Substitutions in an antibody Fv against a Streptomycetaceae EF-hand domain-containing protein

The target is an EF-hand domain-containing protein from Streptomycetaceae, or possibly one domain of it: MTGEAERLLARVVQTCHGYPSQWDAWTVGGLYLFLHYRHGEGTVEHHPGPDIDTWTADSWNEGRSKLLARWDDGTSDGAISLSDFLGAAGLELAPGASIT

The starting Fv, numbered sequentially along each chain, is: VH: EVQLVQSGAEVKKPGSSVKVSCKASGYSITLYIMHWVRQAPGQGLEWIGEILSGFDYTNYNQKFKDRATLTVDKSTSTAYMELSSLRSEDTAVYYCAREFYDEESGNILDIWGQGTLVTVSS VL: DIQMTQSPSSVSASVGDRVTITCKASQGISNYLAWYQQKPGKSPKLLIYAASTLQSGVPSRFSDSGSGTDFTLTISSLQPEDFATYFCQQEYGTTSTFGGGTKVEIK

The two are predicted to dock like this:
Amino acid sequence: MTGEAERLLARVVQTCHGYPSQWDAWTVGGLYLFLHYRHGEGTVEHHPGPDIDTWTADSWNEGRSKLLARWDDGTSDGAISLSDFLGAAGLELAPGASIT
Amino acid sequence: EVQLVQSGAEVKKPGSSVKVSCKASGYSITLYIMHWVRQAPGQGLEWIGEILSGFDYTNYNQKFKDRATLTVDKSTSTAYMELSSLRSEDTAVYYCAREFYDEESGNILDIWGQGTLVTVSS
Amino acid sequence: DIQMTQSPSSVSASVGDRVTITCKASQGISNYLAWYQQKPGKSPKLLIYAASTLQSGVPSRFSDSGSGTDFTLTISSLQPEDFATYFCQQEYGTTSTFGGGTKVEIK
Repeated sequence: MTGEAERLLARVVQTCHGYPSQWDAWTVGGLYLFLHYRHGEGTVEHHPGPDIDTWTADSWNEGRSKLLARWDDGTSDGAISLSDFLGAAGLELAPGASIT
Repeated sequence: EVQLVQSGAEVKKPGSSVKVSCKASGYSITLYIMHWVRQAPGQGLEWIGEILSGFDYTNYNQKFKDRATLTVDKSTSTAYMELSSLRSEDTAVYYCAREFYDEESGNILDIWGQGTLVTVSS
Repeated sequence: DIQMTQSPSSVSASVGDRVTITCKASQGISNYLAWYQQKPGKSPKLLIYAASTLQSGVPSRFSDSGSGTDFTLTISSLQPEDFATYFCQQEYGTTSTFGGGTKVEIK
């Protein structure tokens, strides 16, 4: 069931405004999530450290992320709205969530 | 007020299994990664694995991958670590610990359970 | 896995002494290192994280330094309550690993 407290986001910051779609997010419990969408594939990852750019080659090549969710919508799209991303990921915004 | 309270000491025979519980209070157990760590007598800390039950996520130390199982019962706010095929070298104090994420430091273990002694003897 | 090599394994010291403990990571871990204190029969207690930040309630005689691969915990003037075992920990990678520990004993 989507909407459980563990999947509520308290803060979302868009970190790439073009292509690919990308956000930093934090759950109401403070868990950092890296949200990324490219070529129809969405991922939600918990990164062990606070990197300004957690999808860099160094971060990915070192295997530092913990993959929490992944889907492929069958398109080659490079961008997705936050609303559609969250719906696909089973995440929701908490009441009063900060979105920037 | 945040606490992790673990089940009591156990004495087990080789080849059997043990299931240690860790009851969380003062926070939502599904929002934080829970770690399991053990310490054999006179030895250092050895990481067993971690669970984030809100995302059905587990990750295990390769040494324990075939024998350890981490679960969470959300309704009782209780995490469990089950270790099978016990041997004498599994004699240790087993700890649960909550991971707190800090933007600057990354992941830290800020709250620990009191420990559960598991003794494996024939 | 990132290996953490901690030294020394033990140190005998008197009250008032300066004690220095080191941890070395097998690869760069930026500042993702924490220090824990463990007294006999007790669970570990977080002392320092982010290689500089004292946990609330930790005395200022505890400090650390370092980044990358080499880290040091310093107790500037050892107190009777500081006789314990100290562990470093990294969570830079997807697995967590601890140093082997350093037992600080009364001389």

All structures and effects described here are computed predictions, not measurements.

Introducing VH Y101H into the binder raises its predicted affinity. The CDR-H3 tyrosine rests against target Y32 and H46, whereas histidine only grazes target G30 and G49, and VH Y32 loses its hydrogen bond to the target G29 backbone. These thinner contacts do not explain the gain. The variant becomes the parent for the next substitution.

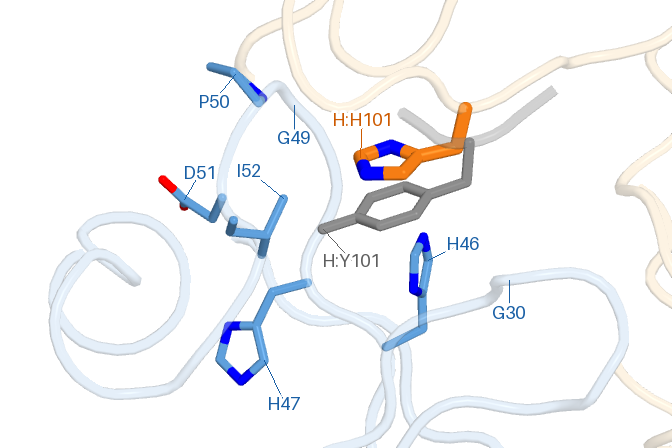
VH Y101H near target G30, H46 and G49, with the old side chain gray, the new one orange and target residues blue. Each close-up shows one of several predicted models, with close polar atoms joined by dashes; the text goes by what most predictions agree on, which may be fewer bonds.

After VH F55D + VL Y92D, the binder is expected to show a large loss in affinity relative to the parent. VH F55 lies against target R7, L68 and L91, and VL Y92 against target R64. With both aspartates, the Fv cannot be placed reliably. Trading aromatic surface for charge is probably costly, but the two effects cannot be separated.

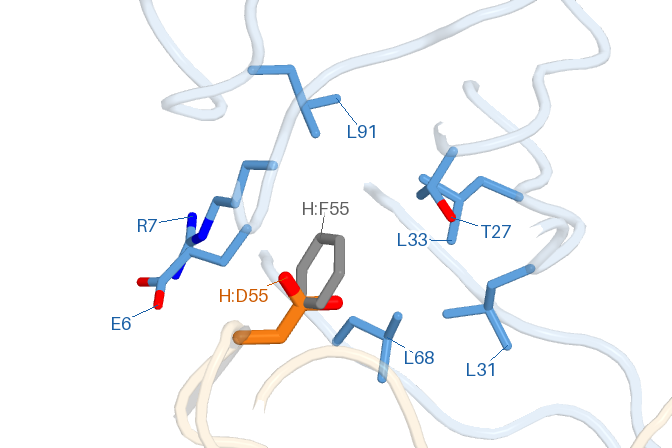
VH F55D, laid onto the parent's pose, near target R7, L68 and L91.

Against the target, VH N107L makes for an essentially unchanged binder in the prediction. Asparagine and leucine at this CDR-H3 position both touch target P48, so extra hydrophobicity seems to add little. The parent keeps asparagine.

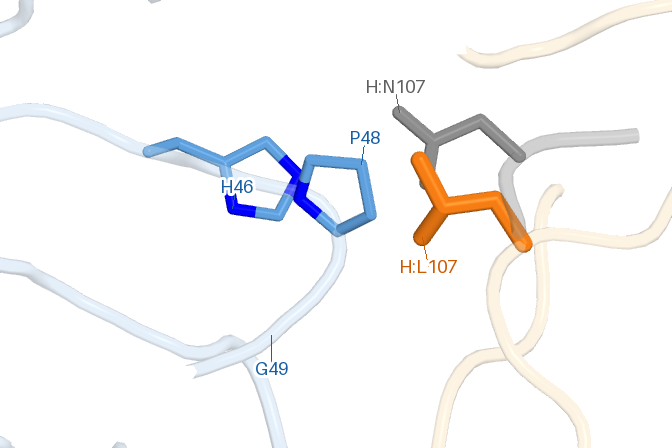
VH N107L beside target H46, P48 and G49.

Introducing VH G54P lowers the modelled affinity. This CDR-H2 residue keeps its backbone hydrogen bond to target R7, proline adds contact with target E6 and R7, and VH E103 gains contact with target W26. The cost may lie in the backbone, since proline forbids many conformations open to glycine.

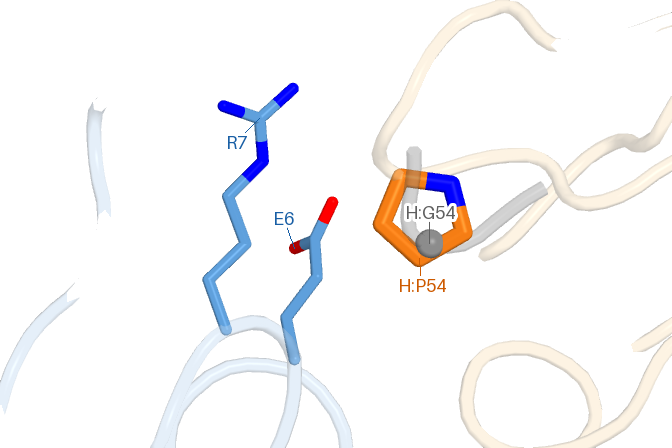
VH G54P beside target E6 and R7.

After VH L52W, predicted affinity falls far below the parent's. The CDR-H2 leucine sits against target L68, while the tryptophan variant has no dependable binding arrangement. The indole is plausibly too bulky for this spot.

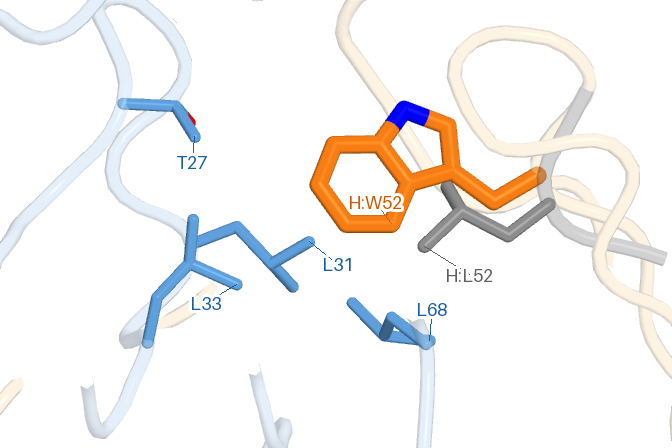
VH L52W near target T27, L31, L33 and L68.

VH L31A + VH Y57F is predicted to make a much worse binder. In the parent, VH L31 in CDR-H1 touches target E6 and G29, and VH Y57 in CDR-H2 covers target K66 and L68. The variant yields no trustworthy complex. It loses both leucine bulk and a hydroxyl, and this pair alone cannot show which matters.

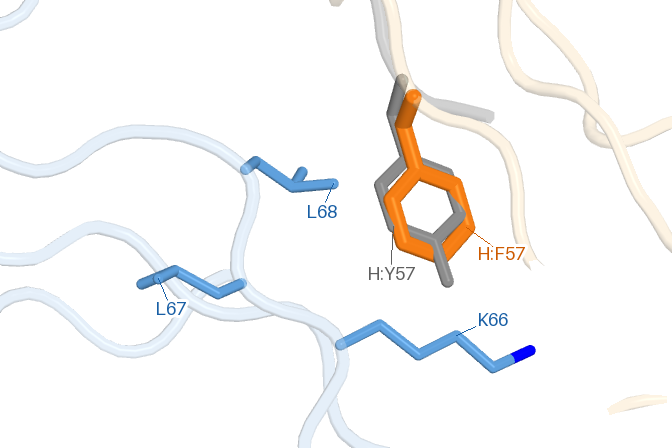
VH Y57F beside target K66, L67 and L68.

Introducing VH I108G raises the computed affinity. Neither residue at this CDR-H3 position makes lasting contact with the target, but VH L52 now reaches target L31 and VH E103 meets target W26. The effect appears indirect, perhaps because glycine lets the loop settle differently. This variant, which also carries VH Y101H, becomes the parent.

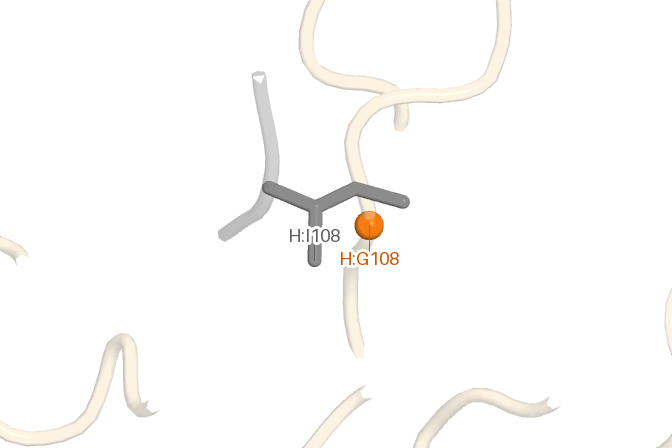
VH I108G, with no target residue near enough to draw.

After VH L52V, the binder shows a large predicted loss in affinity. Leucine spans target L31 and L68, whereas the shorter valine reaches only L68. VL T94 also loses its backbone hydrogen bond with target G63 and its contacts with target G63 and S65. Hydrophobicity alone seems insufficient without leucine's reach and shape.

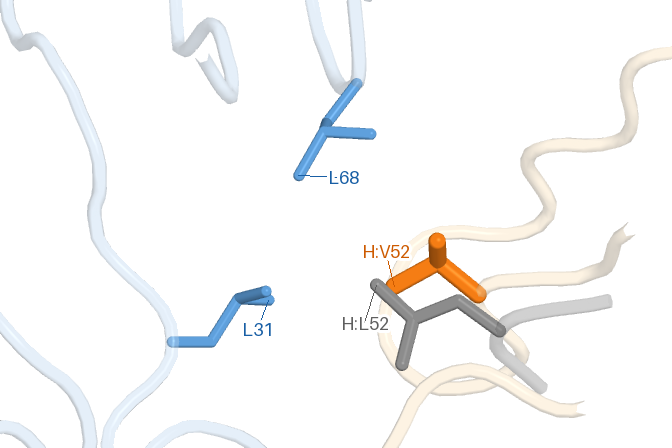
VH L52V beside target L31 and L68.

Against the target, VH G54K makes for a far weaker binder in the prediction. Glycine's backbone hydrogen bonds to target R7, but with lysine no reliable placement emerges. Together with the proline result, this suggests that the loop needs glycine's flexibility or small size.

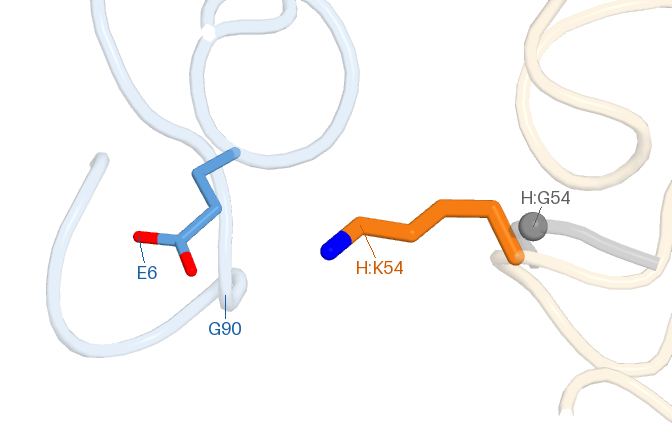
VH G54K near target E6 and G90.

Introducing VH F55K sharply lowers predicted affinity. The CDR-H2 phenyl ring nestles against target R7, L68 and L91, while the lysine variant's position on the target is uncertain. Lysine would bring a positive charge next to an arginine and two leucines, probably a poor match for all three.

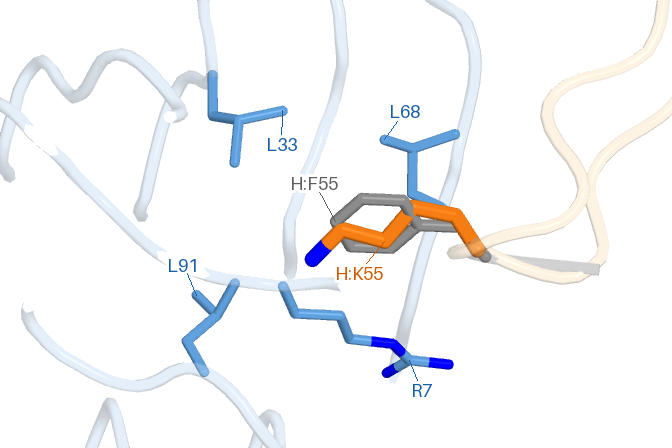
VH F55K, laid onto the parent's pose, near target R7, L68 and L91.

After VH F55Q, a large loss in affinity is again expected, and again no credible complex forms. Glutamine is neutral, so charge alone cannot account for the losses here. More likely, target L68 and L91 and the aliphatic stem of target R7 need the ring's broad nonpolar face.

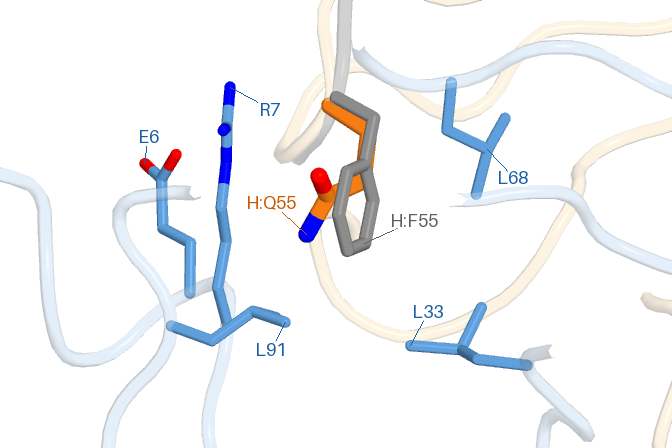
VH F55Q, laid onto the parent's pose, near target R7, L33, L68 and L91.

VH S28N + VL Y92R makes for a better predicted binder. In CDR-H1, serine has no consistent partner, while asparagine brushes target A5. In CDR-L3, tyrosine hydrogen bonds to target D53 and leans on target R64, while arginine instead hydrogen bonds to the R64 backbone. Neither substitution is tested alone, so neither can take the credit. Both pass into the parent.

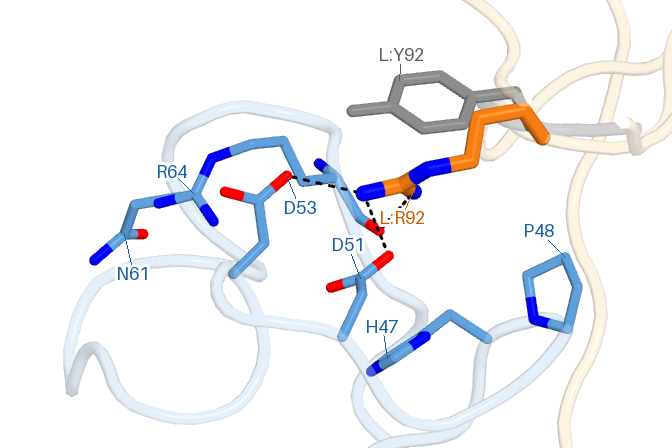
VL Y92R near target D51, D53 and R64.

Introducing VH L52H greatly lowers the modelled affinity. Histidine keeps contact with target L31 but loses L68, and the Fv shifts. VH F55 picks up target T27 and L31, and VH Y57 picks up target H46. However, VH H101 leaves target L31, and the salt bridges from VH E50 to target K66 and VH E103 to target R11 break. A polar ring apparently sits poorly between two leucines.

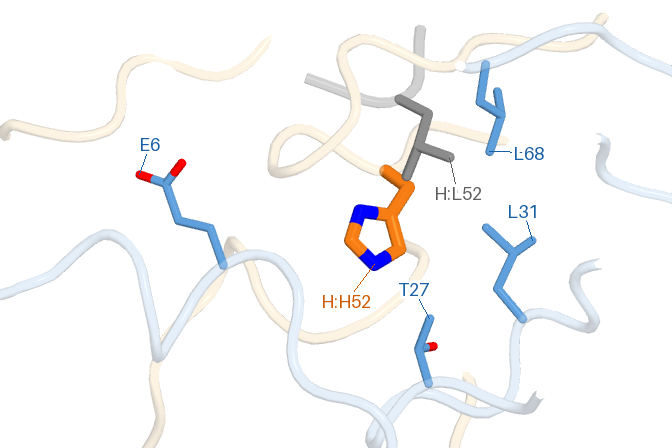
VH L52H near target T27, L31 and L68.

After VH E50V, the binder is predicted to lose much of the parent's affinity. This CDR-H2 glutamate forms a salt bridge with target K66, whereas valine finds no stable partner. VL R92 also loses its hydrogen bond to the target R64 backbone. The missing charge pair is the likeliest cause.

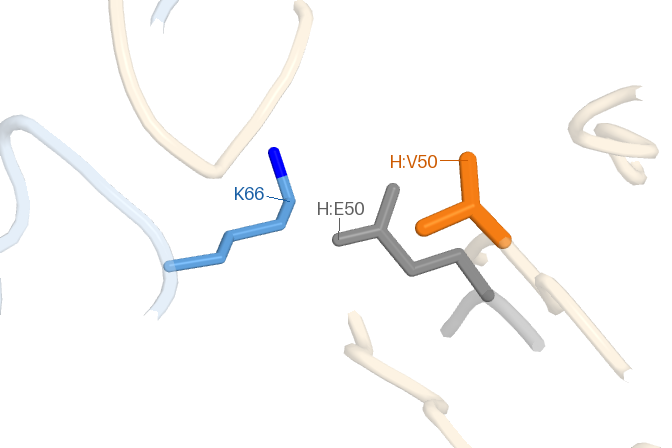
VH E50V beside target K66.

Against the target, VH E50D + VH H101T makes for a much poorer binder, as computed. Aspartate retains the salt bridge with target K66, while threonine touches target G30 but lacks histidine's contact with target L31. That lost contact, a strained bridge from the shorter acid, or both could be responsible.

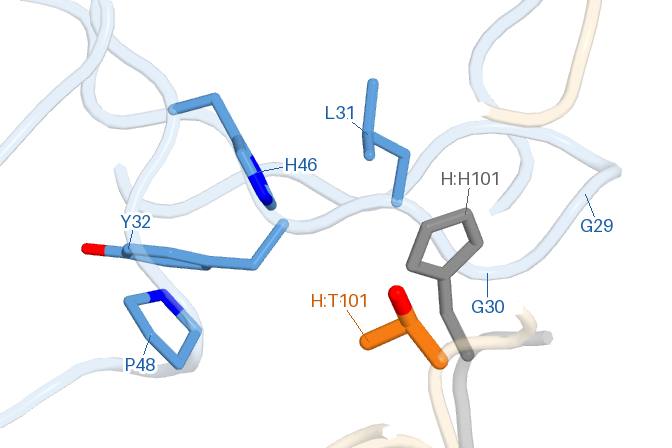
VH H101T near target G30, L31, Y32 and H46.

Introducing VL E91A keeps predicted affinity about level. Either residue at this CDR-L3 position only skims target P48. Elsewhere, VL Y32 gains contact with target I52, while VH H101 loses target G30 and VL R92 loses its hydrogen bond to target R64. The acid seems dispensable, but the parent stays as it is.

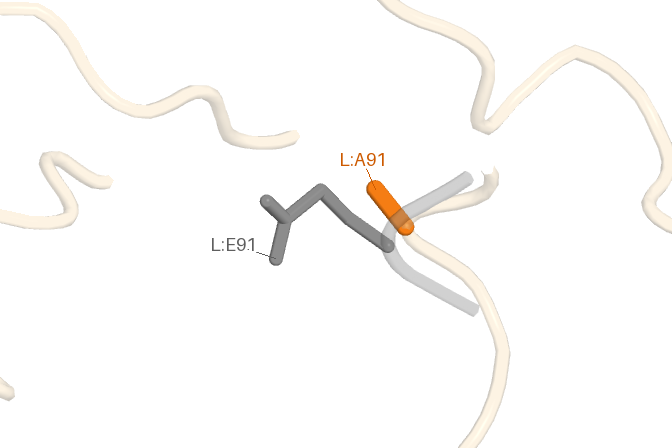
VL E91A, with no target residue near enough to draw.

After VH Y57F alone, the binder is expected to roughly match the parent in affinity. Both rings cover target K66 and L68, so the hydroxyl appears unimportant. This points to VH L31A as the likely liability in the earlier pair, although that parent was different. Tyrosine is retained.

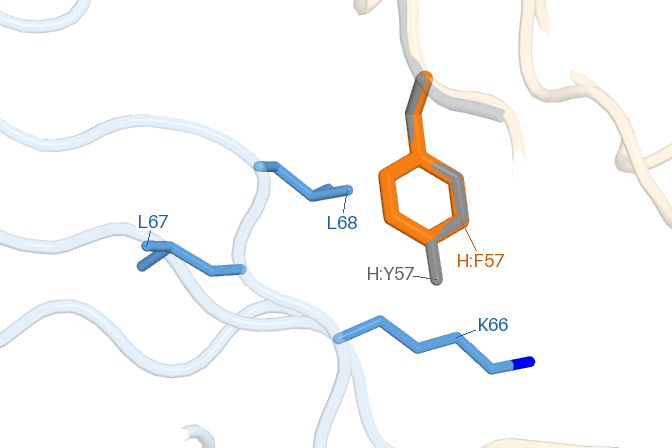
VH Y57F next to target K66, L67 and L68.

VH Y57D + VH E103V makes for a far worse predicted binder. It removes the ring over target K66 and L68, along with the CDR-H3 glutamate that pairs with target R11 and touches target W26. The resulting complex is too uncertain to interpret, and either loss could be to blame.

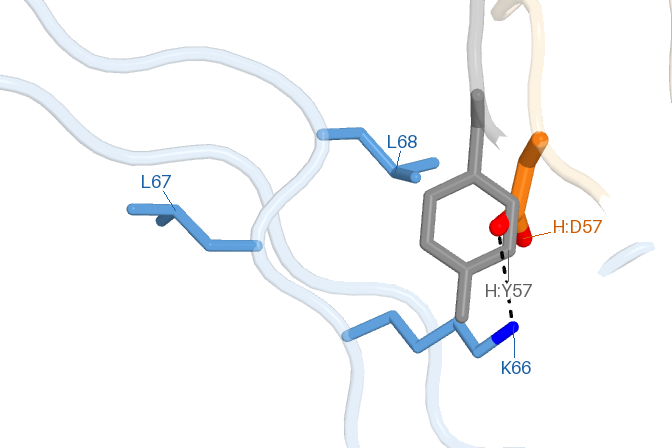
VH Y57D beside target K66, L67 and L68.

The best design overall carries VH S28N + VH Y101H + VH I108G + VL Y92R. It has a confidently modelled interface and is predicted to bind far better than the starting Fv.

Its sequence is: VH: EVQLVQSGAEVKKPGSSVKVSCKASGYNITLYIMHWVRQAPGQGLEWIGEILSGFDYTNYNQKFKDRATLTVDKSTSTAYMELSSLRSEDTAVYYCAREFHDEESGNGLDIWGQGTLVTVSS VL: DIQMTQSPSSVSASVGDRVTITCKASQGISNYLAWYQQKPGKSPKLLIYAASTLQSGVPSRFSDSGSGTDFTLTISSLQPEDFATYFCQQERGTTSTFGGGTKVEIK

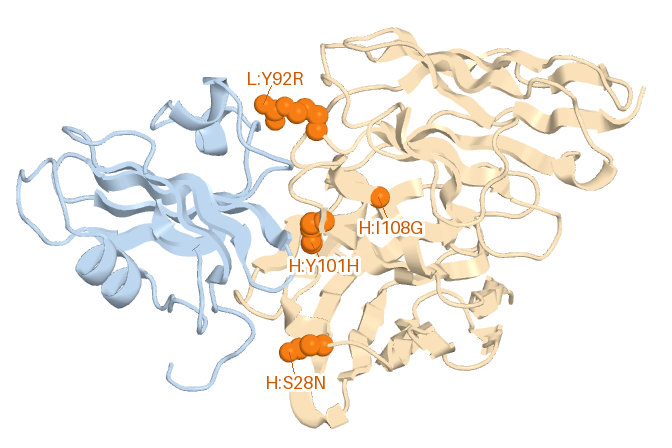
The final complex, with the target pale blue, the binder pale orange and side chains that differ from the start as orange spheres.

For this target, the predictions favor a closely fitted nonpolar CDR-H2 over target L31, L68 and L91: leucine at VH 52, glycine at VH 54, phenylalanine at VH 55, and tyrosine or phenylalanine at VH 57. Charge pairs surround that patch. Glutamate at VH 50 with target K66 has the most direct support, while VH E103 pairs with target R11 and framework VH K74 with target E6. VH T30 and L31 also hold target E6, and VL T94 lies along target G63 to K66.

The predictions further favor histidine at VH 101, glycine at VH 108, and VH N28 together with VL R92, while VH 107 and VL 91 tolerate the changes tried. They argue against resizing VH L52 or making it polar, replacing VH G54, putting polar or charged residues at VH 55, removing the acid at VH 50 and, less certainly, trimming VH L31.